# Mutations at the interface between a minibinder and an oak pentatricopeptide repeat protein

The target was a pentatricopeptide repeat-containing protein from oak (Quercus), possibly a single domain of it. The site was a largely helical surface near the C-terminus, where threonines and glycines lay beside larger nonpolar residues. All structures and binding outcomes described here came from computation, not experiment.

Target sequence: MHNSTTQSNTPFLPKGPSVLATNLIKSYSERGLIKEARILFDEMPDRDVVAWTAMIAGALKGCKSMKALSNGTLIHGLAIKHGMKESMYVNNALMDMYATCCVSMDEACMVFHEIDAKNAVSWTTLITGYTHRGDGSGGLRVFRQMLLISS

Starting minibinder, 67 residues: RRSFFDDFDDDDDDDDSSRRKRRALKQILREFDRENRNDKHLSPEARKVYRHFKEMERRSRRRRRRR

Predicted starting complex, target first:
């Protein structure tokens, strides 16, 4: 008798929001369990923007924590391939990962410039990246850009 | 509800890295304060960013006092 049959015994979430699955994907991704997160993602019957956002952002947070830049760039490529280029949540996670993992802010800035409609989280993420690296001059440049554009 | 990205690493030590972070933060806040004094009205987005960095400064001062 295997517990795998419990999934069969409750098969009648006909469709609809996969909030529990999305949260589990995020948890696995944040802990660096990318293979497990991908298995759950592939099993979802409805893989919408929320599911993609949860997987990608969680995986990027894991890459940040582990300083795993090569994995982060792979996940960046997956985000582009699956049409997540316009997701503010994914883009802010990318900036944060690059600001932490790279030797310079160049990659975080490239992601930032690709954002079409920047918001307070976008600006805060980039300025915070400079601040945490001790680069006050860089932070001020971003701050001044924010003042000019936010008018 | 907690923002995913508001949990940036802000654990500070008494090393040169921590001093550089604090100096950078003070530079940014001085410019924010200057813009406020010049009768410029910060946009709603800029005001949110300003509040964030003011709170970061408050946390940094409290941590230094606790040592």
């Amino acid at each position: 008798m295997h517990n795998s049959t419990t999934q069969s015994n409750t098969p009648f979430l006909p469709k609809g929001p996969s909030v529990l699955a999305t949260n589990l994907i995020k948890s696995y991704s944040e802990r660096g369990l990318i293979k497990e997160a991908r298995i759950l993602f592939d099993e979802m019957p409805d893989r919408d923007v929320v599911a993609w956002t949860a997987m990608i952002a969680g995986a990027l947070k894991g890459c940040k924590s582990m300083k795993a830049l090569s994995n982060g760039t792979l996940i960046h490529g997956l985000a582009i391939k699956h049409g997540m280029k316009e997701s503010m949540y994914v883009n802010n996670a990318l900036m944060d990962m690059y600001a932490t993992c790279c030797v310079s802010m160049d990659e975080a800035c490239m992601v930032f410039h690709e954002i079409d409609a920047k918001n307070a989280v976008s600006w805060t993420t980039l300025i915070t990246g400079y601040t945490h690296r001790g680069d006050g001059s860089g932070g001020l440049r971003v701050f001044r850009q924010m003042l000019l554009i936010s008018s | 509800r907690r923002s995913f990205f508001d949990d940036f690493d802000d654990d500070d030590d008494d090393d040169d890295s921590s001093r550089r972070k604090r100096r950078a933060l003070k530079q940014i806040l001085r410019e924010f304060d200057r813009e406020n004094r010049n009768d410029k009205h910060l946009s709603p987005e800029a005001r949110k960013v300003y509040r964030h960095f003011k709170e970061m400064e408050r946390r940094s001062r409290r941590r230094r006092r606790r040592r």

In the starting model, binder helix 1 rested Phe8 on target Thr128, helix 2 ran from target Thr131 and His132 to Phe143 and Leu147, and helix 3 covered target Ala120, Thr124, Ile127 and Met146. A script chose the mutations, all in the binder. Each design was made from, and compared with, the best design so far, called the parent.

## Helices 1 and 3

The first mutation, F4L, left the binder's predicted hold on the target about the same. Phe4, in helix 1, had no stable contact, and leucine only grazed target Asp96, so there seemed to be little at stake.

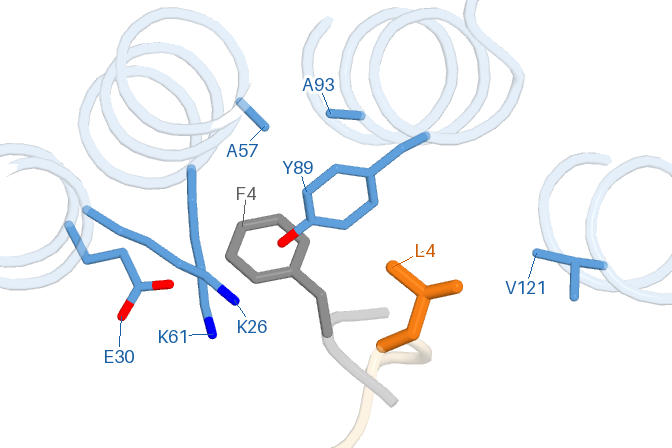
F4L near target Tyr89, Ala93 and Val121, with the old side chain in gray, the new one in orange and target residues in blue. The close-ups each come from a single predicted structure, whose polar contacts are dashed; only those that persist from model to model count as bonds in the text.

With F4Y, the complex was expected to form about as readily as the parent's. Tyrosine added a hydroxyl to the ring but, like phenylalanine, found no lasting partner on the target.

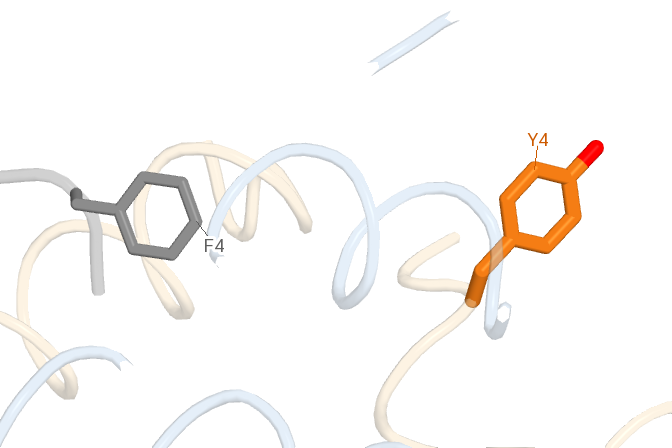
F4Y, with the old binder superimposed on the new pose and no target residue near enough to draw.

The V49S+H52F variant seemed, in the model, to bind far less strongly than the parent. In helix 3, Val49 had lain against target Ala120 and Met146, and His52 against target Thr124. The variant could not be placed reliably on the target. Serine may have been too small and polar for the first contact, or phenylalanine ill-suited to the threonine, but the pair did not separate these possibilities.

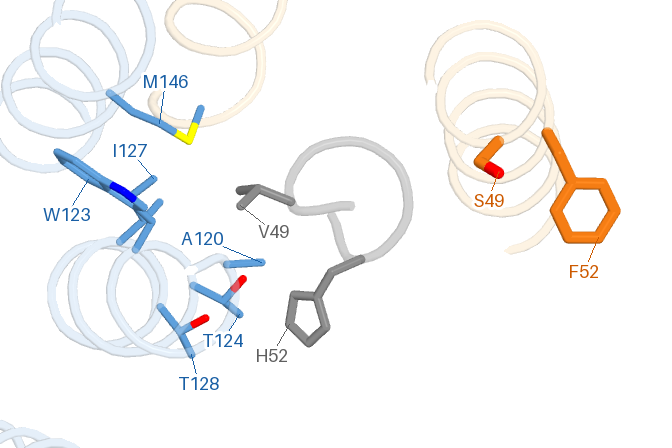
V49S+H52F superimposed on the earlier design's pose, near target Ala120, Thr124 and Met146.

As a variant of the parent, F8Y+D9S was predicted to be about equally effective. Tyrosine lost the contact of Phe8 with target Thr128, while binder loop position 9 had no stable contact before or after. The Phe8 contact therefore appeared dispensable in this parent.

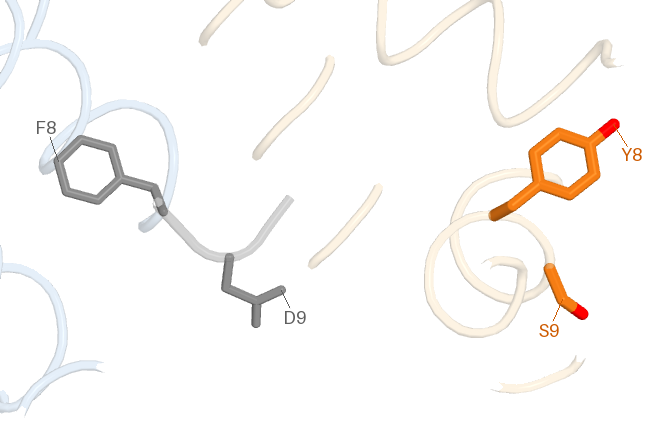
F8Y+D9S, with the old binder superimposed on the new pose and no target residue close enough to show.

F5R+D9H likely made little difference to predicted binding. Neither binder position engaged the target consistently with either residue, which probably explained why changes of charge were tolerated there.

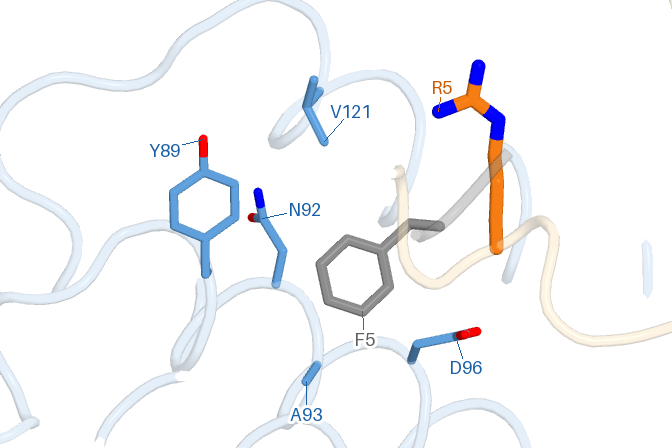
F5R near target Tyr89, Asn92, Asp96 and Val121.

## The patch around target Ile127

F8Y+F53Y loosened the modelled hold. Phe53, in helix 3, had lain on target Ile127 and Thr128. Tyrosine kept the Ile127 contact and hydrogen-bonded to the backbone of target Thr124 and Thr128, as well as to the Thr128 side chain, while binder Tyr8 again had no stable contact. Because F8Y had been tolerated alongside D9S, Tyr53 was the likelier cause. A buried hydroxyl must give up its bonds to water, and the new bonds may not have repaid that cost.

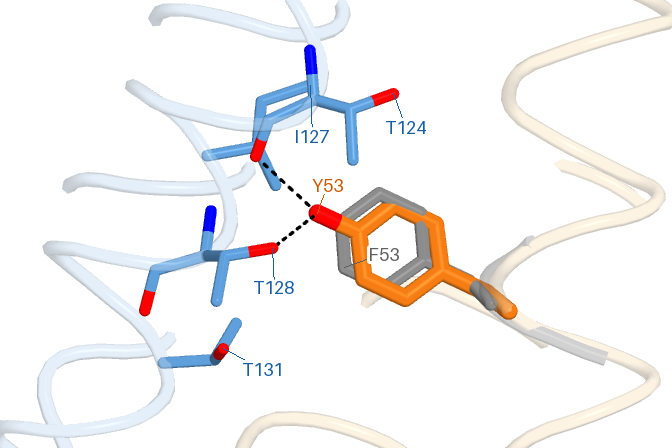
F53Y beside target Thr124, Ile127, Thr128 and Thr131.

With F53N alone, the complex was predicted to form far less readily. The ring's contacts with target Ile127 and Thr128 gave way to a model with no dependable binding arrangement. A short, polar amide was presumably a poor cover for the isoleucine.

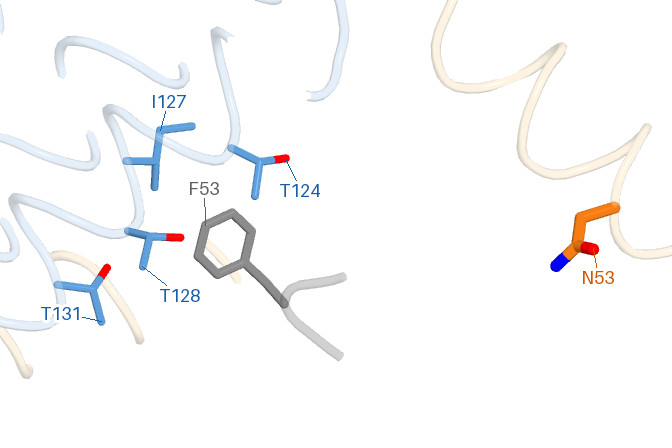
F53N superimposed on the earlier design's pose, beside target Thr124, Ile127 and Thr128.

The F53L+R64L variant appeared to bind more strongly in the model, and it became the parent. Leu53 retained target Ile127 but no longer reached Thr128, and binder position 64 had no stable contact as either residue. Elsewhere, binder His52 gained a hydrogen bond to target Thr124, and binder Gln27 reached target Leu140. A smaller, fully nonpolar residue at 53 may have let the helices settle better, although an indirect effect of R64L could not be excluded.

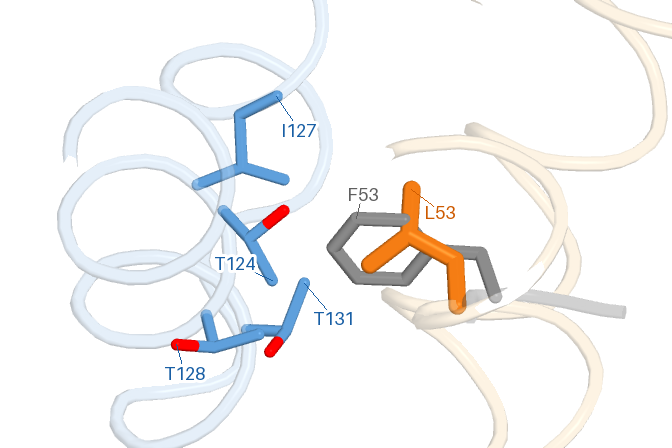
F53L beside target Thr124, Ile127, Thr128 and Thr131.

## Helix 2 and the flanking contacts

I28V was predicted to be a stronger binder than its parent and was carried forward. Like isoleucine, valine at this helix 2 position lay against target Ile127, Gly139 and Leu140, so the contacts did not explain the gain. Glycine leaves the target's backbone exposed, and a side chain shorter by one carbon may have fitted that surface more comfortably.

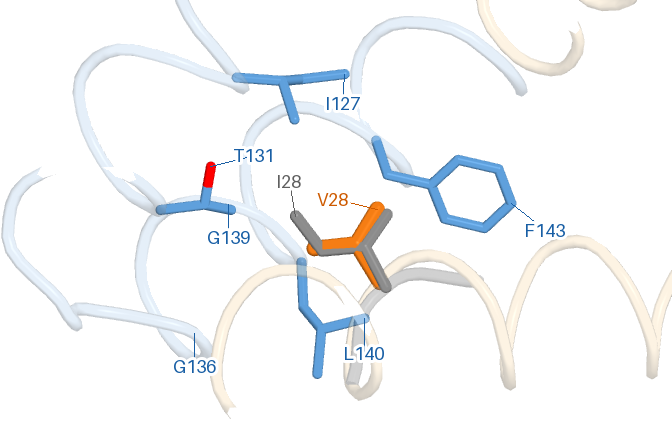
I28V among target Ile127, Gly136, Gly139 and Leu140.

F4T+A24L was a large setback for predicted binding. In this parent Phe4 touched target Asn92, a contact that threonine lost. Leu24 kept the alanine's contacts with target Thr131 and Gly134 and extended to Gly136. Binder His52 gained target Ala120, but binder Gln27, Val28 and Ala46 lost target Gly136, Gly139 and Met146, respectively. Leucine may have wedged helix 2 away from the surface, though F4T could also have contributed.

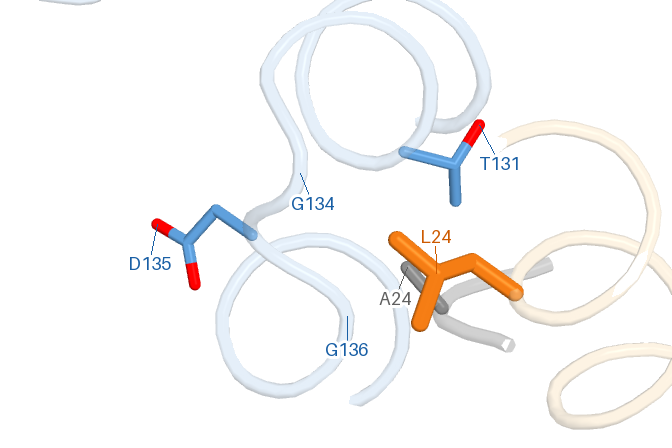
A24L next to target Thr131, Gly134, Asp135 and Gly136.

F8W made the predicted hold neither tighter nor looser, and it was not kept. Phe8 by then lay on target Thr125 and Thr128, and the larger indole also reached Asp96 and His132. Binder Ser43 meanwhile lost its hydrogen bond to target Ser150. Broader coverage by helix 1 thus brought no net benefit.

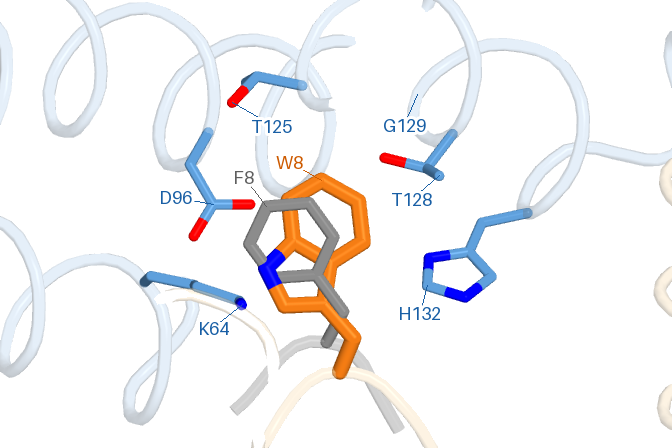
F8W near target Asp96, Thr125, Thr128 and His132.

With E31M+S43N, the complex was expected to form less readily. Methionine preserved the packing of binder Glu31 against target Leu140 and Phe143 but could not replace its salt bridge with Arg144. In the binder's loop, Asn43 merely brushed target Ser150 and Ser151, whereas serine had hydrogen-bonded to Ser150. That bond had been lost in F8W without net harm, making the salt bridge the more plausible explanation.

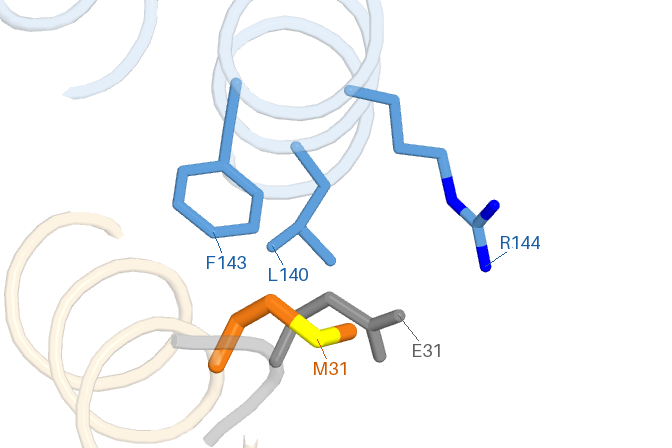
E31M beside target Leu140, Phe143 and Arg144.

The D7Q+F32I variant was modelled as binding more strongly and replaced the parent. Asp7 had made no stable contact, whereas glutamine lightly touched target Lys64, Asn92 and Asp96. Ile32 kept the phenylalanine's contact with target Phe143 but gave up Met146.

The surrounding interface also shifted. Binder Phe4 gained target Thr124, binder Gln27 hydrogen-bonded to target Ser137, and binder Val28 traded target Ile127 for Gly136, while binder Glu31 and Glu35 left target Phe143. Removing a negative charge near target Asp96 may have helped, as may reducing the bulk at binder position 32, but neither mutation was tested alone.

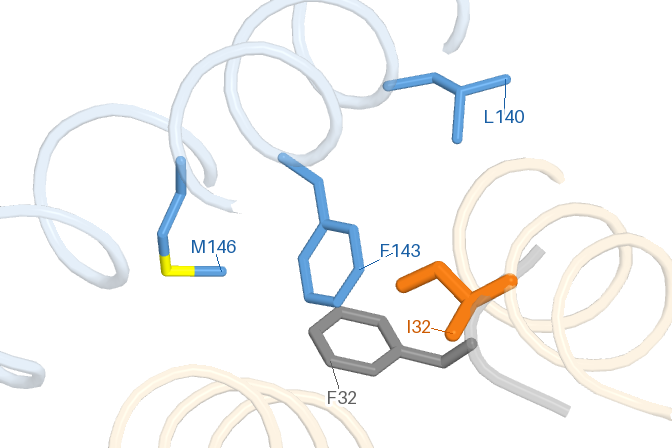
F32I beside target Leu140, Phe143 and Met146.

## The surfaces around target Ala120 and Gly134

E31L+V49L was predicted to be a much weaker binder than the new parent. Glu31 had lain on target Leu140, and Val49 among target Ala120, Phe143 and Met146. The variant had no reliable placement on the target. Both new residues were hydrophobic, so added nonpolar character was evidently not enough. Leucine may have been too long for position 49, or the loss of the acid at 31 may have mattered.

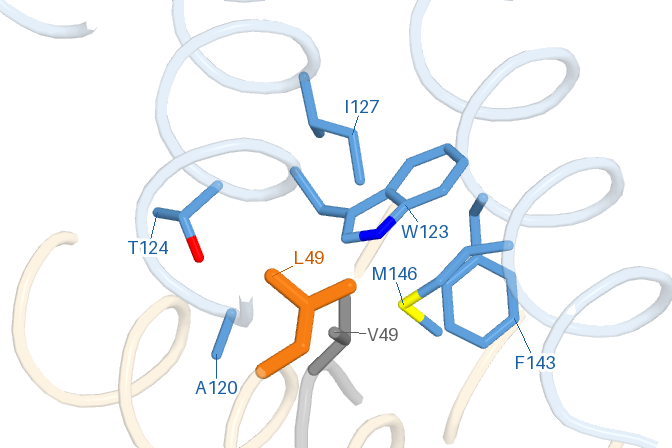
V49L among target Ala120, Trp123, Ile127, Phe143 and Met146.

E45A+K48G was likely a major setback, according to the prediction. In helix 3, Glu45 had packed against target Asn119 and hydrogen-bonded to the backbone of Ala120, which binder Lys48 also covered. Alanine and glycine only skimmed this area, and glycine may also have destabilized the helix. Binder Ser43 bonded to target Ser150 and binder His52 reached target Val121, but binder Arg1 came close to the like-charged target Lys26. The loss of cover around Ala120 seemed the simplest explanation.

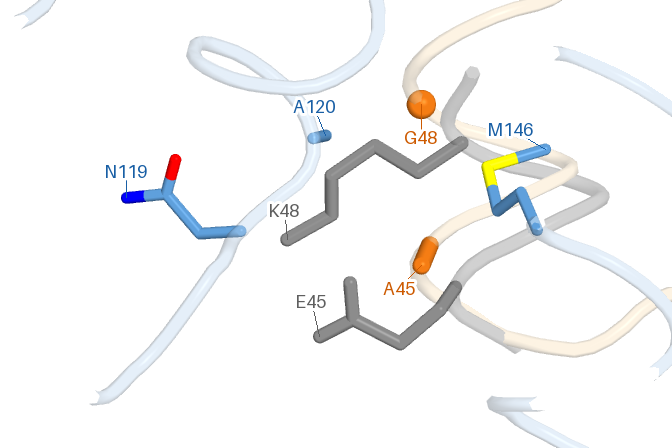
E45A+K48G near target Asn119, Ala120 and Met146.

R20W+A24I left the computed hold essentially unchanged and was not retained. Trp20 kept the arginine's contact with target Gly134 and added Arg133, while Ile24 touched target Thr131 and Gly134 as alanine had. Binder Ser43 bonded to target Ser150, and binder Phe8 traded target His132 for Thr124, but binder Gln27 lost target Gly136 and Ser137. Gains and losses may have cancelled. Position 24 could accept a larger residue in this setting, so size alone did not account for the F4T+A24L result.

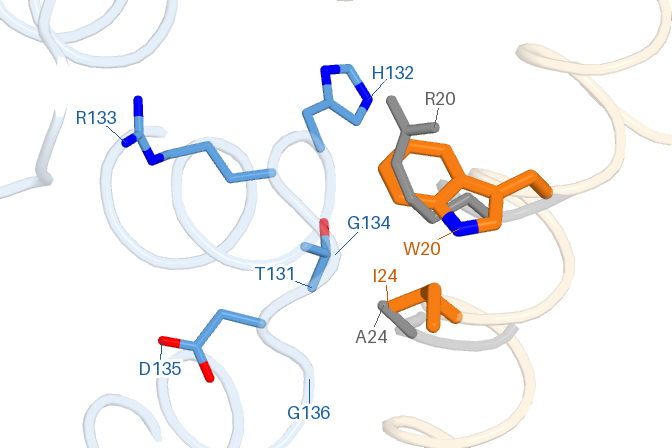
R20W+A24I along target Thr131, Arg133, Gly134 and Gly136.

With V49S alone, the complex was predicted to form much less readily. Serine hydrogen-bonded to target Thr124 and still touched Met146, but lost the valine's contacts with Ala120 and Phe143. Binder His52 also left target Ala120, although binder Ser43 bonded to target Ser150. The new hydrogen bonds apparently could not replace nonpolar packing, and V49S may by itself have explained the earlier V49S+H52F result.

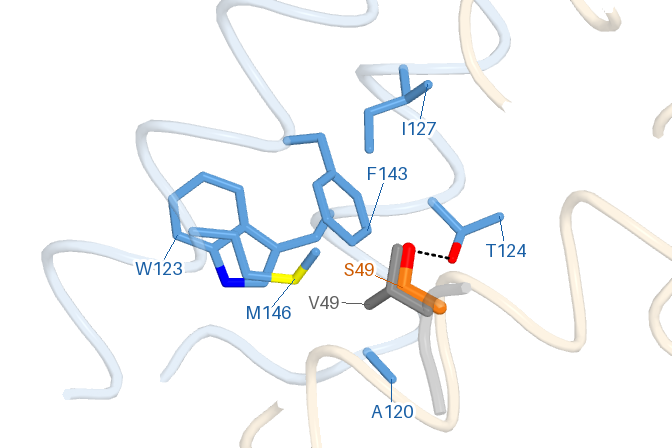
V49S among target Ala120, Thr124, Phe143 and Met146.

The R20Y+L25T variant seemed to bind less strongly in the model and was set aside. Tyr20 only grazed target Gly134, against which the arginine had packed, and binder position 25 was marginally in touch with target Thr131 before and after. These small differences did not clearly explain the decline. Threonine's lower helix propensity may have played a part.

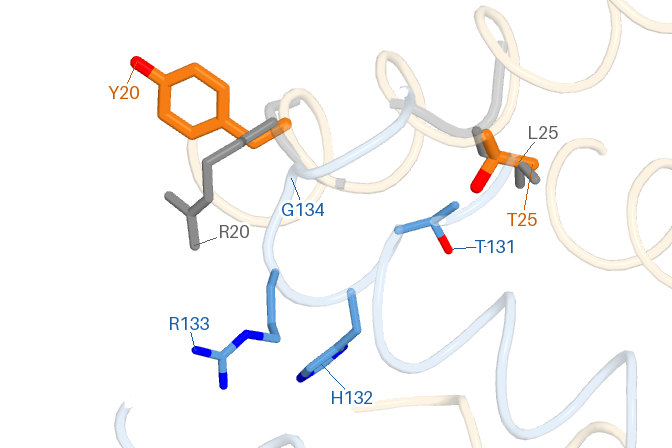
R20Y+L25T near target Thr131, His132, Arg133 and Gly134.

## The complex as a whole

The best design was the D7Q+F32I variant, which also carried I28V and F53L+R64L. It was predicted to bind far better than the starting minibinder, and its interface was modelled with confidence.

Final sequence: RRSFFDQFDDDDDDDDSSRRKRRALKQVLREIDRENRNDKHLSPEARKVYRHLKEMERRSRRRLRRR

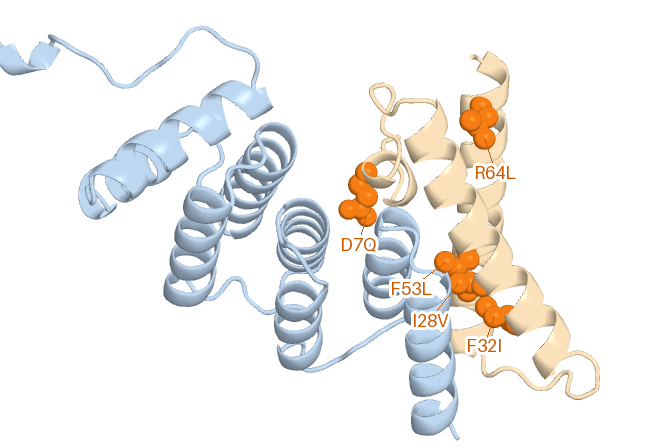
The final complex, with the target in pale blue, the binder in pale orange and side chains that differ from the start as orange spheres.

The predictions favored compact aliphatic side chains against the target's nonpolar center. These were binder Val49 against target Ala120, Phe143 and Met146, binder Leu53 against target Ile127, binder Val28 against target Gly136, Gly139 and Leu140, and binder Ile32 against target Phe143. Single mutations supported valine at 28 and 49, whereas Leu53 and Ile32 each arrived with a second change.

Around this center, the favored design kept polar residues able to both pack and bond. Binder Glu45 and Lys48 covered target Ala120, binder His52 bonded to target Thr124, and binder Gln27 bonded to target Ser137. Binder Glu31 lay on target Leu140, and the salt bridge to target Arg144 had passed to binder Glu35. Helix 1 was comparatively tolerant, and a larger ring at position 8 offered no predicted gain.

The predictions argued against polar residues at binder positions 49 and 53, even where they made new hydrogen bonds. With less certainty, because the mutations came in pairs, they also disfavored leucine at 24 or 49, a nonpolar replacement for Glu31, and trimming Glu45 and Lys48. Overall, they favored a close nonpolar fit over additional bulk or contacts.